# Reading a nanobody interface through its substitutions

The target is a DUF6504 domain-containing protein from an unclassified Austwickia, possibly just one domain of it. The binder is a 120-residue nanobody. Everything said here about structures and binding comes from computation, not measurement.

Target sequence: MRCMNEPIAVVLDEDVPVAFTWRGRSYVVREVLDHWRERRAWWRTALEAGDLVAEDLEERVWRVAASPGRALATGVYDLGRSRAWRLVRIAD

Starting nanobody: QVQLQESGGGLVQPGGSLRLSCAASGSIFGILLMGWYRQDPGKGRELVALIFSDGVTYYAGSVKGRFTISRDNAKNTVYLEMSSLKPEDTAVYYCNARQNLGGGSFAEFWGQGTQVTVSS

Predicted structure:
Amino acid sequence: MRCMNEPIAVVLDEDVPVAFTWRGRSYVVREVLDHWRERRAWWRTALEAGDLVAEDLEERVWRVAASPGRALATGVYDLGRSRAWRLVRIAD
Amino acid sequence: QVQLQESGGGLVQPGGSLRLSCAASGSIFGILLMGWYRQDPGKGRELVALIFSDGVTYYAGSVKGRFTISRDNAKNTVYLEMSSLKPEDTAVYYCNARQNLGGGSFAEFWGQGTQVTVSS
Repeated sequence: MRCMNEPIAVVLDEDVPVAFTWRGRSYVVREVLDHWRERRAWWRTALEAGDLVAEDLEERVWRVAASPGRALATGVYDLGRSRAWRLVRIAD
Repeated sequence: QVQLQESGGGLVQPGGSLRLSCAASGSIFGILLMGWYRQDPGKGRELVALIFSDGVTYYAGSVKGRFTISRDNAKNTVYLEMSSLKPEDTAVYYCNARQNLGGGSFAEFWGQGTQVTVSS
């Protein structure tokens, strides 16, 4: 998995991701593989400097199998949400 | 700027059909997907259906098999064919578009909404 920290927009259905847009391309979620909460290491440095509040340290992560548009092959993407949605990791 | 104009809402009996239209105009280059959302009083907007620019579709479970989304690229218009309508489908229906602005940015646009009422 490659680490990322890029903004995305996520389309939800009953609080579950079903599509997202990243770098101008739309992805259809084919399957939600897992979801959990985690703390991001780069947030720790910003919190110590006083830039963030405690709620900024935690995000809910959704691991999804998704494909762009009509593509049949899926990639694995970790979609993280705290105050905003971010692409956290992608599979190599 | 993208402007979205919905039409086709109205009052219909249970089991009836309606066709909603959403015409996109303005700076429409780079629209990647369009969709329909609906809103019950006192609730947030709920996804109904999506259509990607390549014609791939998604439907919420509550409408799958009853609603069909389609797109006329020449007219930049998206349609929602609603059939077997139920009282639970009563809502304001909003058209939505997402546009790629480049550099990882995108914009979201909404129409004004069109009322659908399913009542005997």

Numbering is sequential along each chain, without an antibody scheme. Substitutions always belong to the binder, and target residues are marked as such.

The starting design lies against a surface made largely of strands. Framework Leu47 and CDR2 Leu50 cover target Val11. Elsewhere in CDR2, Phe52 rests on target Ser26 and Val28, Asp54 and Val56 reach the target loop at Arg70, and Tyr58 meets target Val18 and hydrogen-bonds to target Asp13. CDR1 Leu32 and CDR3 Asn100 flank target Gly24, while CDR3 Phe106 lies on target Ile8 and Ala9.

Each mutant is built from, and compared with, the current lead, the best design so far.

## 1. p.Leu32Lys + p.Tyr58Thr

This mutant scores far below the starting design. It has no reliable placement, so only the old contacts can guide us. Lysine brings charge where leucine meets target Gly24, and threonine is probably too short to reach target Asp13 and Val18. Either could be responsible.

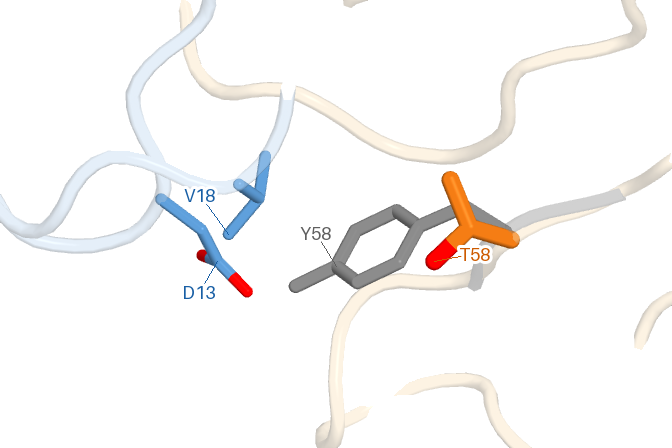
p.Tyr58Thr overlaid on the earlier pose near target Asp13 and Val18, with the old side chain gray, the new one orange and target residues blue. The close-ups each come from a single predicted structure, whose polar contacts are dashed; some don't hold up in repeat predictions, and the text doesn't count them.

## 2. p.Leu32Val + p.Val56Met + p.Gly104Phe

Predicted binding is improved, and all three substitutions are carried forward. The pose shifts, leaving Val32 grazing target Ala9 and Thr21. The longer, flexible Met56 exchanges target Arg70 for Ser26, Val28 and Gly69. In CDR3, Phe104 covers target Asn5, Glu6, Pro7 and Arg86, where glycine had no steady contact. Asp54 now hydrogen-bonds to both backbone and side chain of target Ser26. Broader packing may explain the gain, but no single substitution can be credited.

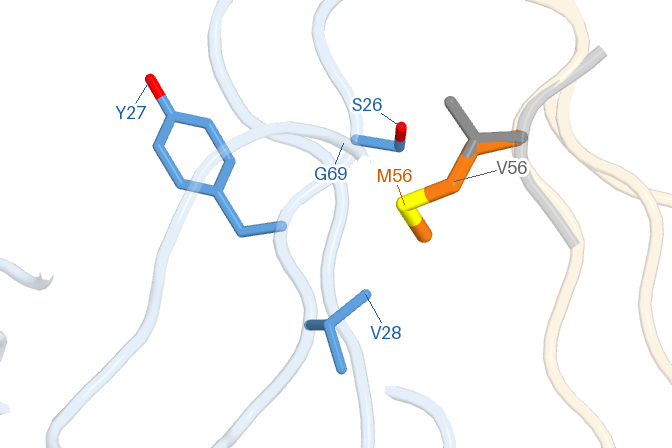
p.Val56Met beside target Ser26, Tyr27, Val28 and Gly69, with the old binder overlaid on the new pose.

## 3. p.Arg98Lys + p.Phe104Trp

The pair is predicted to be tolerated, and the lead stays. CDR3 Lys98 trades arginine's hydrogen bond to the target Val10 backbone for contact with target Ala9 and Thr21. Trp104 keeps only target Glu6 and Pro7. As the binder shifts, Asp54 loses its bonds to target Ser26, but the Val32 backbone gains one, perhaps compensating.

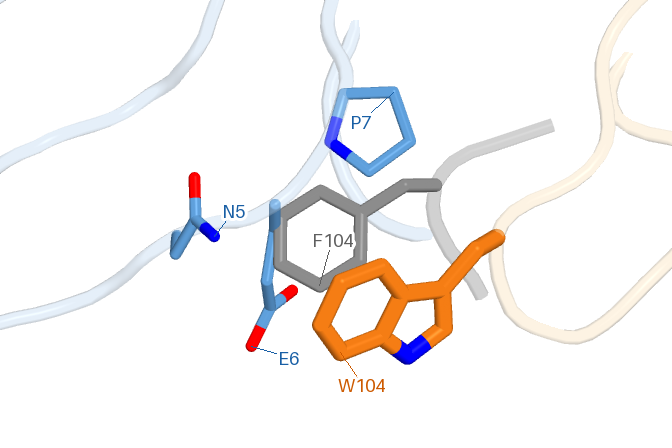
p.Phe104Trp near target Asn5, Glu6 and Pro7, with the old binder overlaid on the new pose.

## 4. p.Asp54Asn

A large predicted loss follows, and the binder cannot be placed with confidence. Asparagine is similar in size but removes the charge and turns one hydrogen-bond acceptor into a donor. The carboxylate that bonds twice to target Ser26 therefore seems important, although mutant 3 shows that those particular bonds can be traded away while aspartate remains.

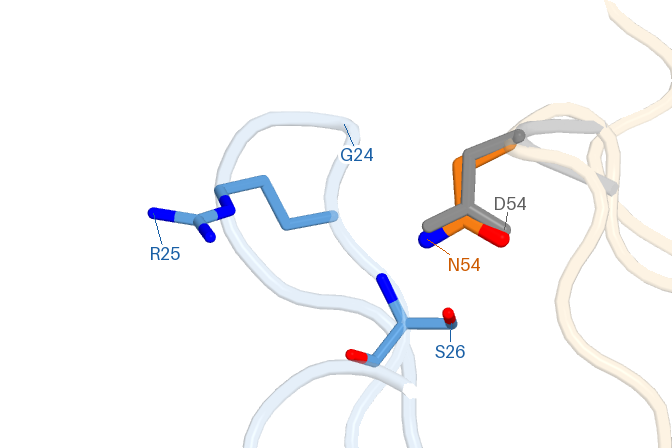
p.Asp54Asn overlaid on the earlier pose beside target Gly24, Arg25 and Ser26.

## 5. p.Thr57Ile

This mutant is expected to be a stronger binder and becomes the current lead. Neither side chain at this CDR2 position touches the target steadily, so contacts do not explain the gain. An effect on the loop's own shape is possible.

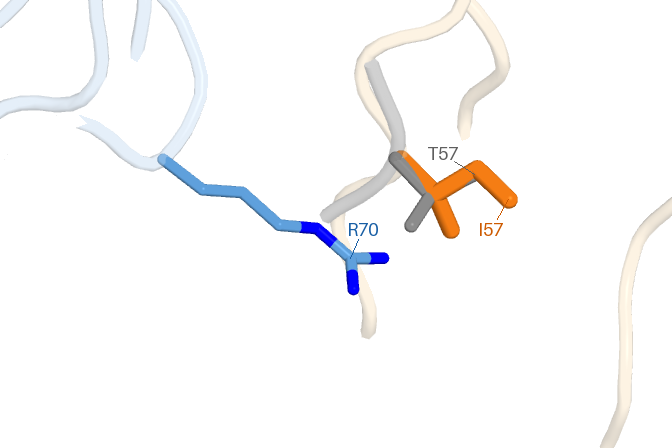
p.Thr57Ile shown with target Arg70.

## 6. p.Phe52Gly + p.Phe104Leu

Predicted binding is reduced. Phe52 spans target Ala19, Thr21 and Ser26, whereas glycine only brushes Ser26. Leu104 retains just target Pro7, and Asp54 loses its bond to the target Ser26 side chain. New contacts from Val32 and Leu47 apparently fail to make up the difference.

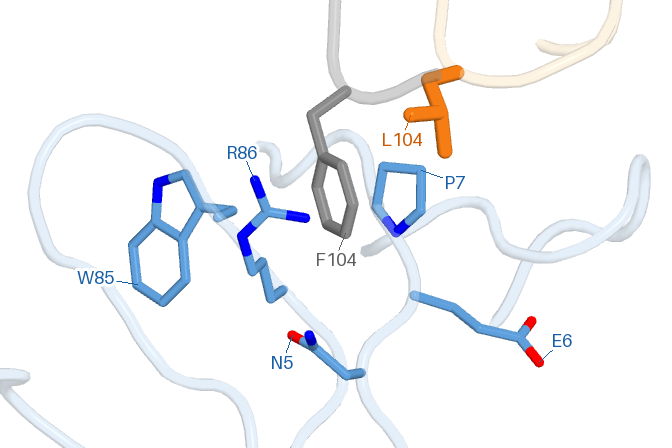
p.Phe104Leu near target Asn5, Glu6, Pro7, Trp85 and Arg86.

## 7. p.Leu33Arg

The substitution is predicted to be severely damaging, leaving no dependable pose. Leu33, in CDR1, only skims target Val11. A long, positively charged side chain may be hard to accommodate beside that nonpolar residue.

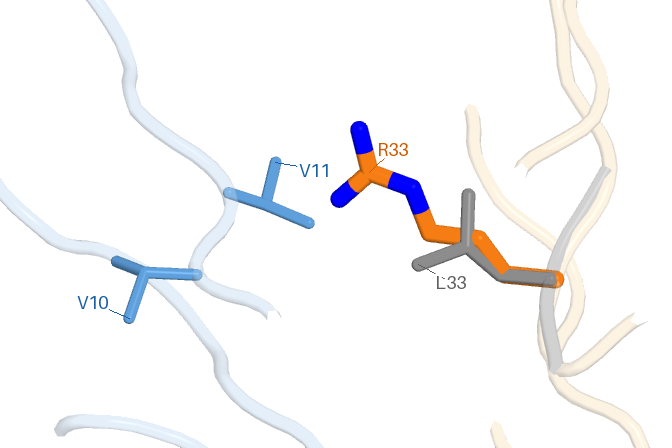
p.Leu33Arg overlaid on the earlier pose near target Val10 and Val11.

## 8. p.Phe52Leu + p.Asp54Tyr + p.Tyr58Phe

This combination scores far below the lead, and its placement is uncertain. It removes the ring over target Ala19, Thr21 and Ser26, the carboxylate at target Ser26, and the hydroxyl of the residue beside target Val18. Given mutant 4, losing Asp54 might suffice.

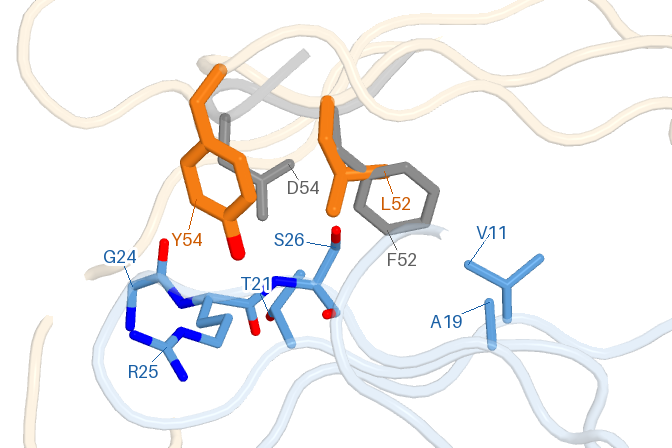
p.Phe52Leu and p.Asp54Tyr overlaid on the earlier pose near target Val11, Ala19, Thr21 and Gly24 to Ser26.

## 9. p.Phe104Tyr

Here we expect a weaker binder. Tyrosine keeps target Pro7 but loses target Asn5, Glu6 and Arg86. The added hydroxyl may prevent the ring from settling as phenylalanine does.

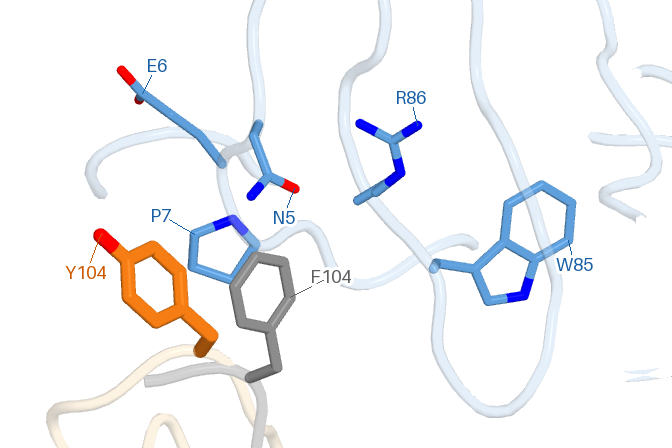
p.Phe104Tyr near target Asn5, Glu6, Pro7, Trp85 and Arg86.

## 10. p.Phe104Gly

Predicted binding is essentially unchanged, and the lead keeps Phe104. Glycine makes only glancing contact with target Pro7, while Tyr58 regains a hydrogen bond to target Asp13. The ring thus appears dispensable despite its broad contact, and tyrosine's penalty is unlikely to reflect lost packing alone.

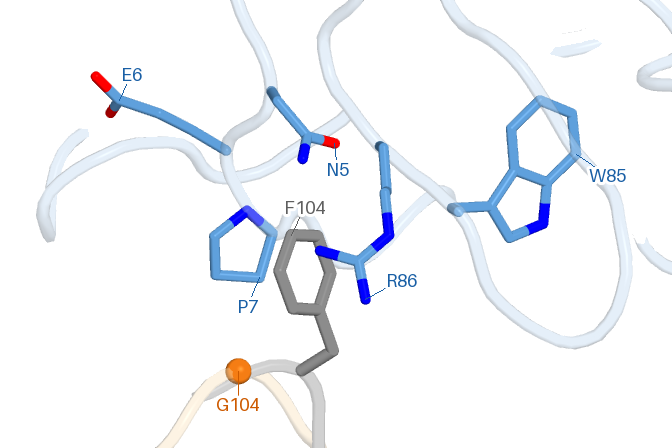
p.Phe104Gly near target Asn5, Glu6, Pro7, Trp85 and Arg86.

## 11. p.Asp54Ser + p.Gly103Met + p.Phe106Leu

The result is a steep predicted loss, with no trustworthy pose. Serine removes the carboxylate at target Ser26, methionine adds bulk near target Pro7, and leucine replaces the ring lying along target Pro7, Ile8 and Ala9. Since replacing Asp54 can be so costly alone, we learn little about the two CDR3 substitutions.

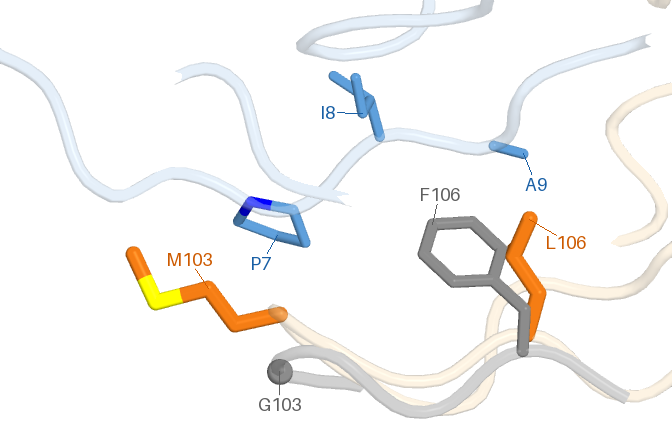
p.Phe106Leu and p.Gly103Met overlaid on the earlier pose near target Pro7, Ile8 and Ala9.

## 12. p.Phe52Leu

Predicted binding is sharply reduced. Leucine touches target Ser26 and Val28 but gives up target Ala19 and Thr21, and a Tyr58 bond to target Asp13 does not rescue it. A flat ring probably suits these strands better than a branched chain. Size is not the whole explanation, because mutant 6, with glycine here, fares less badly.

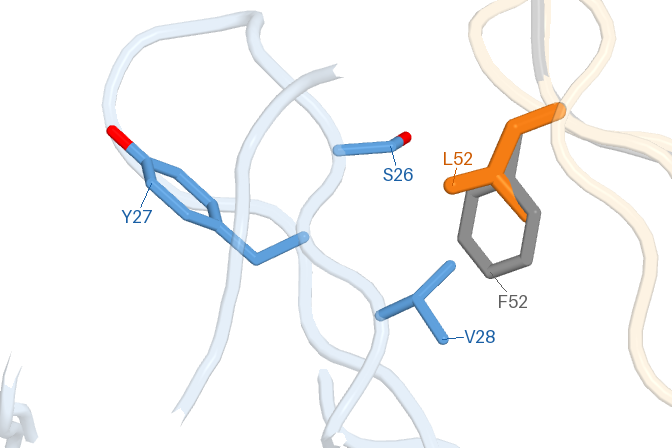
p.Phe52Leu beside target Ser26, Tyr27 and Val28, with the old binder overlaid on the new pose.

## 13. p.Leu33Asn + p.Glu108Asp

Together these are predicted to be advantageous, and both enter the lead. Asn33 skims target Val11 just as leucine did, CDR3 position 108 has no steady contact before or after, and Phe52 loses target Thr21. These contacts do not account for the gain. Position 33 can evidently accept a compact polar residue, at least in this pairing.

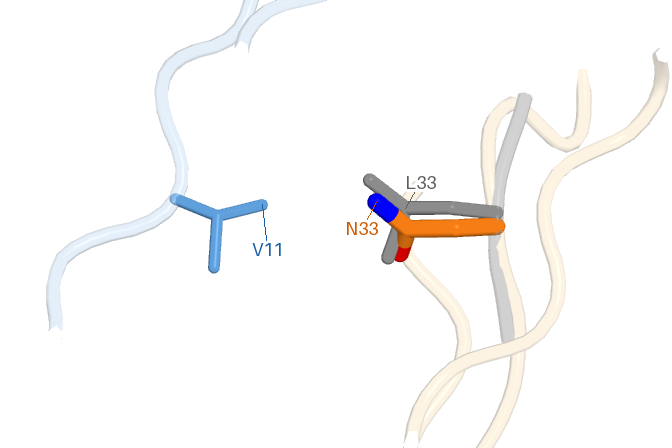
p.Leu33Asn beside target Val11.

## 14. p.Tyr58Phe + p.Arg98Lys + p.Phe104Tyr

The mutant scores well below the lead, a large drop. Phe58 still meets target Val18 but lacks the hydroxyl that bonds to target Asp13. Lys98 loses the bond to the target Val10 backbone, and Tyr104 again keeps only target Pro7. Met56 picks up target Tyr27, but two lost hydrogen bonds plausibly compound the penalty seen with Tyr104 alone.

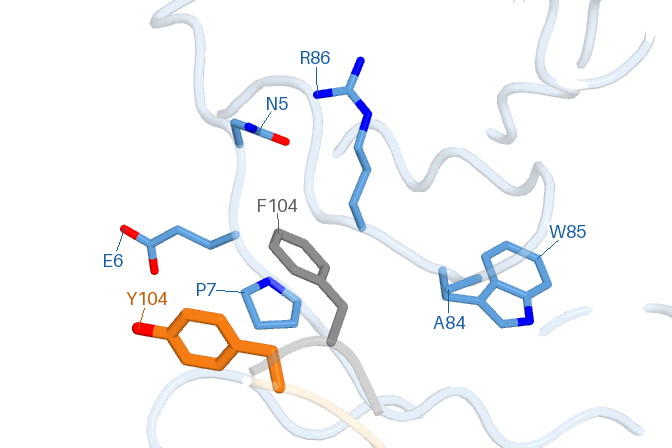
p.Phe104Tyr near target Asn5 to Pro7 and Ala84 to Arg86.

## 15. p.Tyr58Asp + p.Gly103Thr + p.Phe106Leu

This set is predicted to be highly damaging, and no convincing pose emerges. Asp58 removes the ring from target Val18 and could repel target Asp13. Thr103 may crowd target Pro7, while Leu106 offers less surface to target Pro7 through Ala9. Their effects cannot be separated.

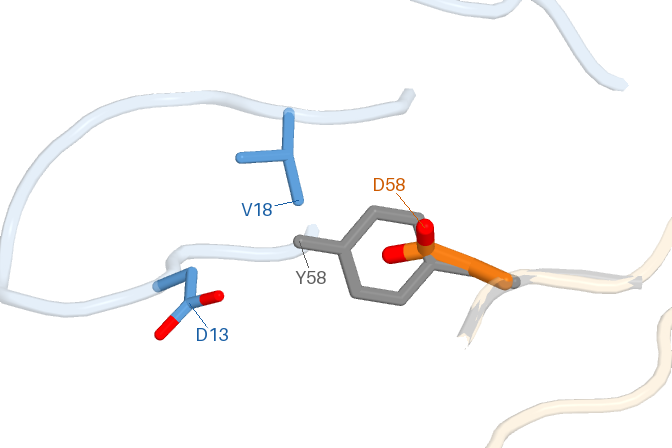
p.Tyr58Asp overlaid on the earlier pose near target Asp13 and Val18.

## 16. p.Phe52Met + p.Ser53Arg + p.Arg98Lys

A much weaker binder is expected. Met52 keeps target Ser26 but exchanges target Val11 for Ala19. Ser53 lightly touches target Gly24, whereas arginine finds no steady partner. Lys98 only grazes target Ala9 and Val10, without the backbone bond. Losing the ring at 52 is a likely contributor, given mutant 12.

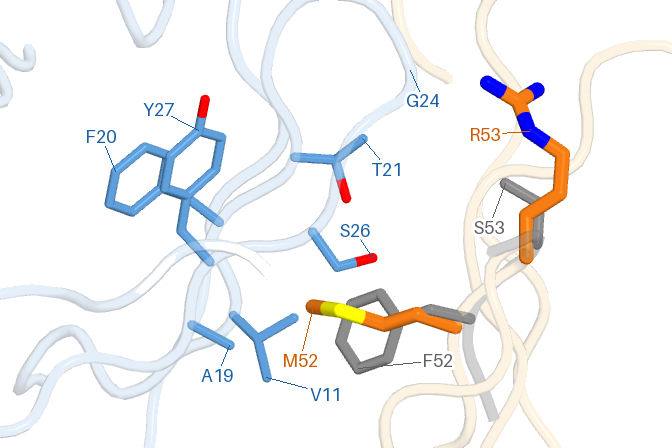
p.Phe52Met and p.Ser53Arg near target Val11, Ala19 to Thr21, Gly24, Ser26 and Tyr27.

## 17. p.Phe52Leu + p.Asp54Ser + p.Phe104Leu

Predicted binding falls drastically, and the pose is unresolved. The ring over target Val11 and Ser26 and the carboxylate at target Ser26 both disappear. Each CDR2 position has already proved sensitive alone, so we need not blame the substitution near target Pro7.

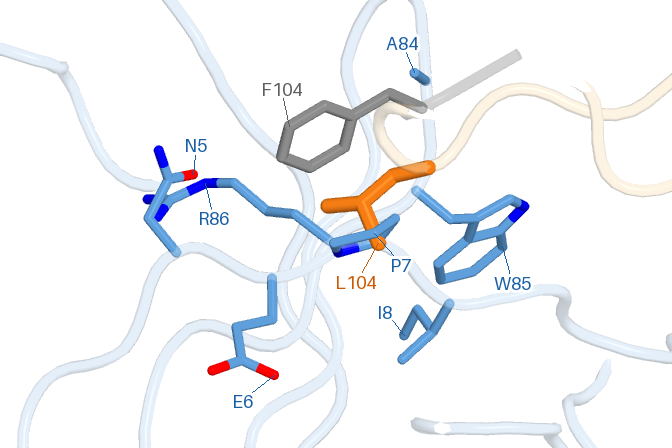
p.Phe104Leu overlaid on the earlier pose near target Asn5 to Ile8 and Ala84 to Arg86.

## 18. p.Phe52Gln + p.Ser53Tyr

This pair scores far below the lead and cannot be positioned reliably. Glutamine puts a polar amide where the ring covers target Val11, and tyrosine may be too bulky beside target Gly24. Either could disturb the seating of CDR2.

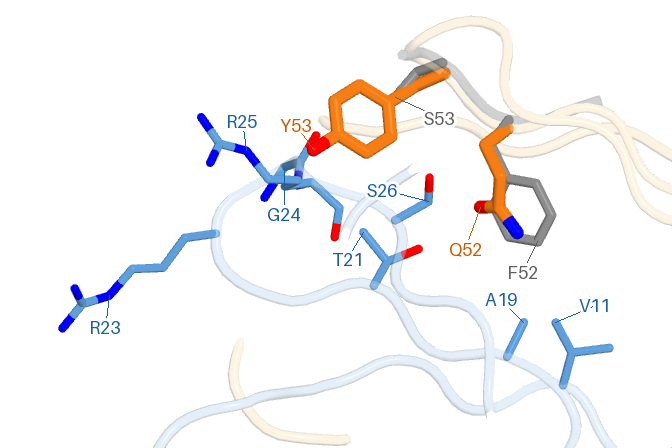
p.Phe52Gln and p.Ser53Tyr overlaid on the earlier pose near target Val11, Ala19, Thr21 and Arg23 to Ser26.

## What this target wants from a binder

The best design is mutant 13, which carries p.Leu32Val + p.Leu33Asn + p.Val56Met + p.Thr57Ile + p.Gly104Phe + p.Glu108Asp. It scores far above the start, and its modelled interface is confident.

Final nanobody: QVQLQESGGGLVQPGGSLRLSCAASGSIFGIVNMGWYRQDPGKGRELVALIFSDGMIYYAGSVKGRFTISRDNAKNTVYLEMSSLKPEDTAVYYCNARQNLGGFSFADFWGQGTQVTVSS

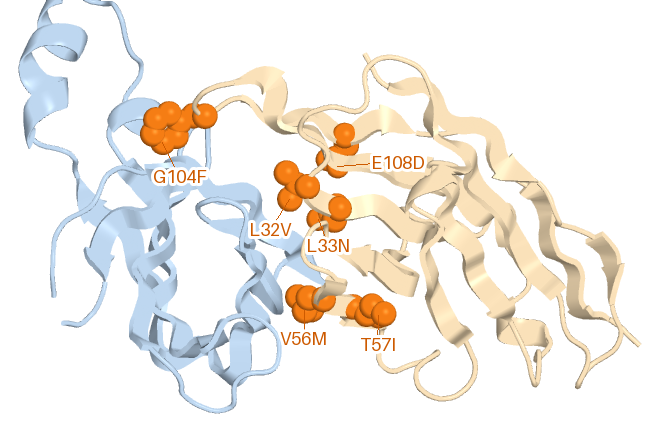
The final complex, with the target pale blue, the binder pale orange and side chains that differ from the start as orange spheres.

The predictions most clearly favor two CDR2 residues, each tested alone: aromatic Phe52 over target Val11 and Ser26, and acidic Asp54 bonding to target Ser26. With less direct evidence, they favor Tyr58 for target Asp13 and Val18, Arg98 for the target Val10 backbone, and Phe106 along target Pro7 to Ala9. Nonpolar Val32, Leu47, Leu50 and Met56 complete the surface, meeting target Thr21, Asp13, Val11 and Val28 respectively. Ile57 is favored without steady contact, as is Asn33 paired with Asp108.

Position 104 accepts phenylalanine or glycine, but the predictions disfavor tyrosine there, arginine at 33, and even conservative replacements at 52 and 54. Larger side chains at 53 and 103 appear only in combinations with heavy predicted losses, so they call for caution, though their individual effects remain unknown.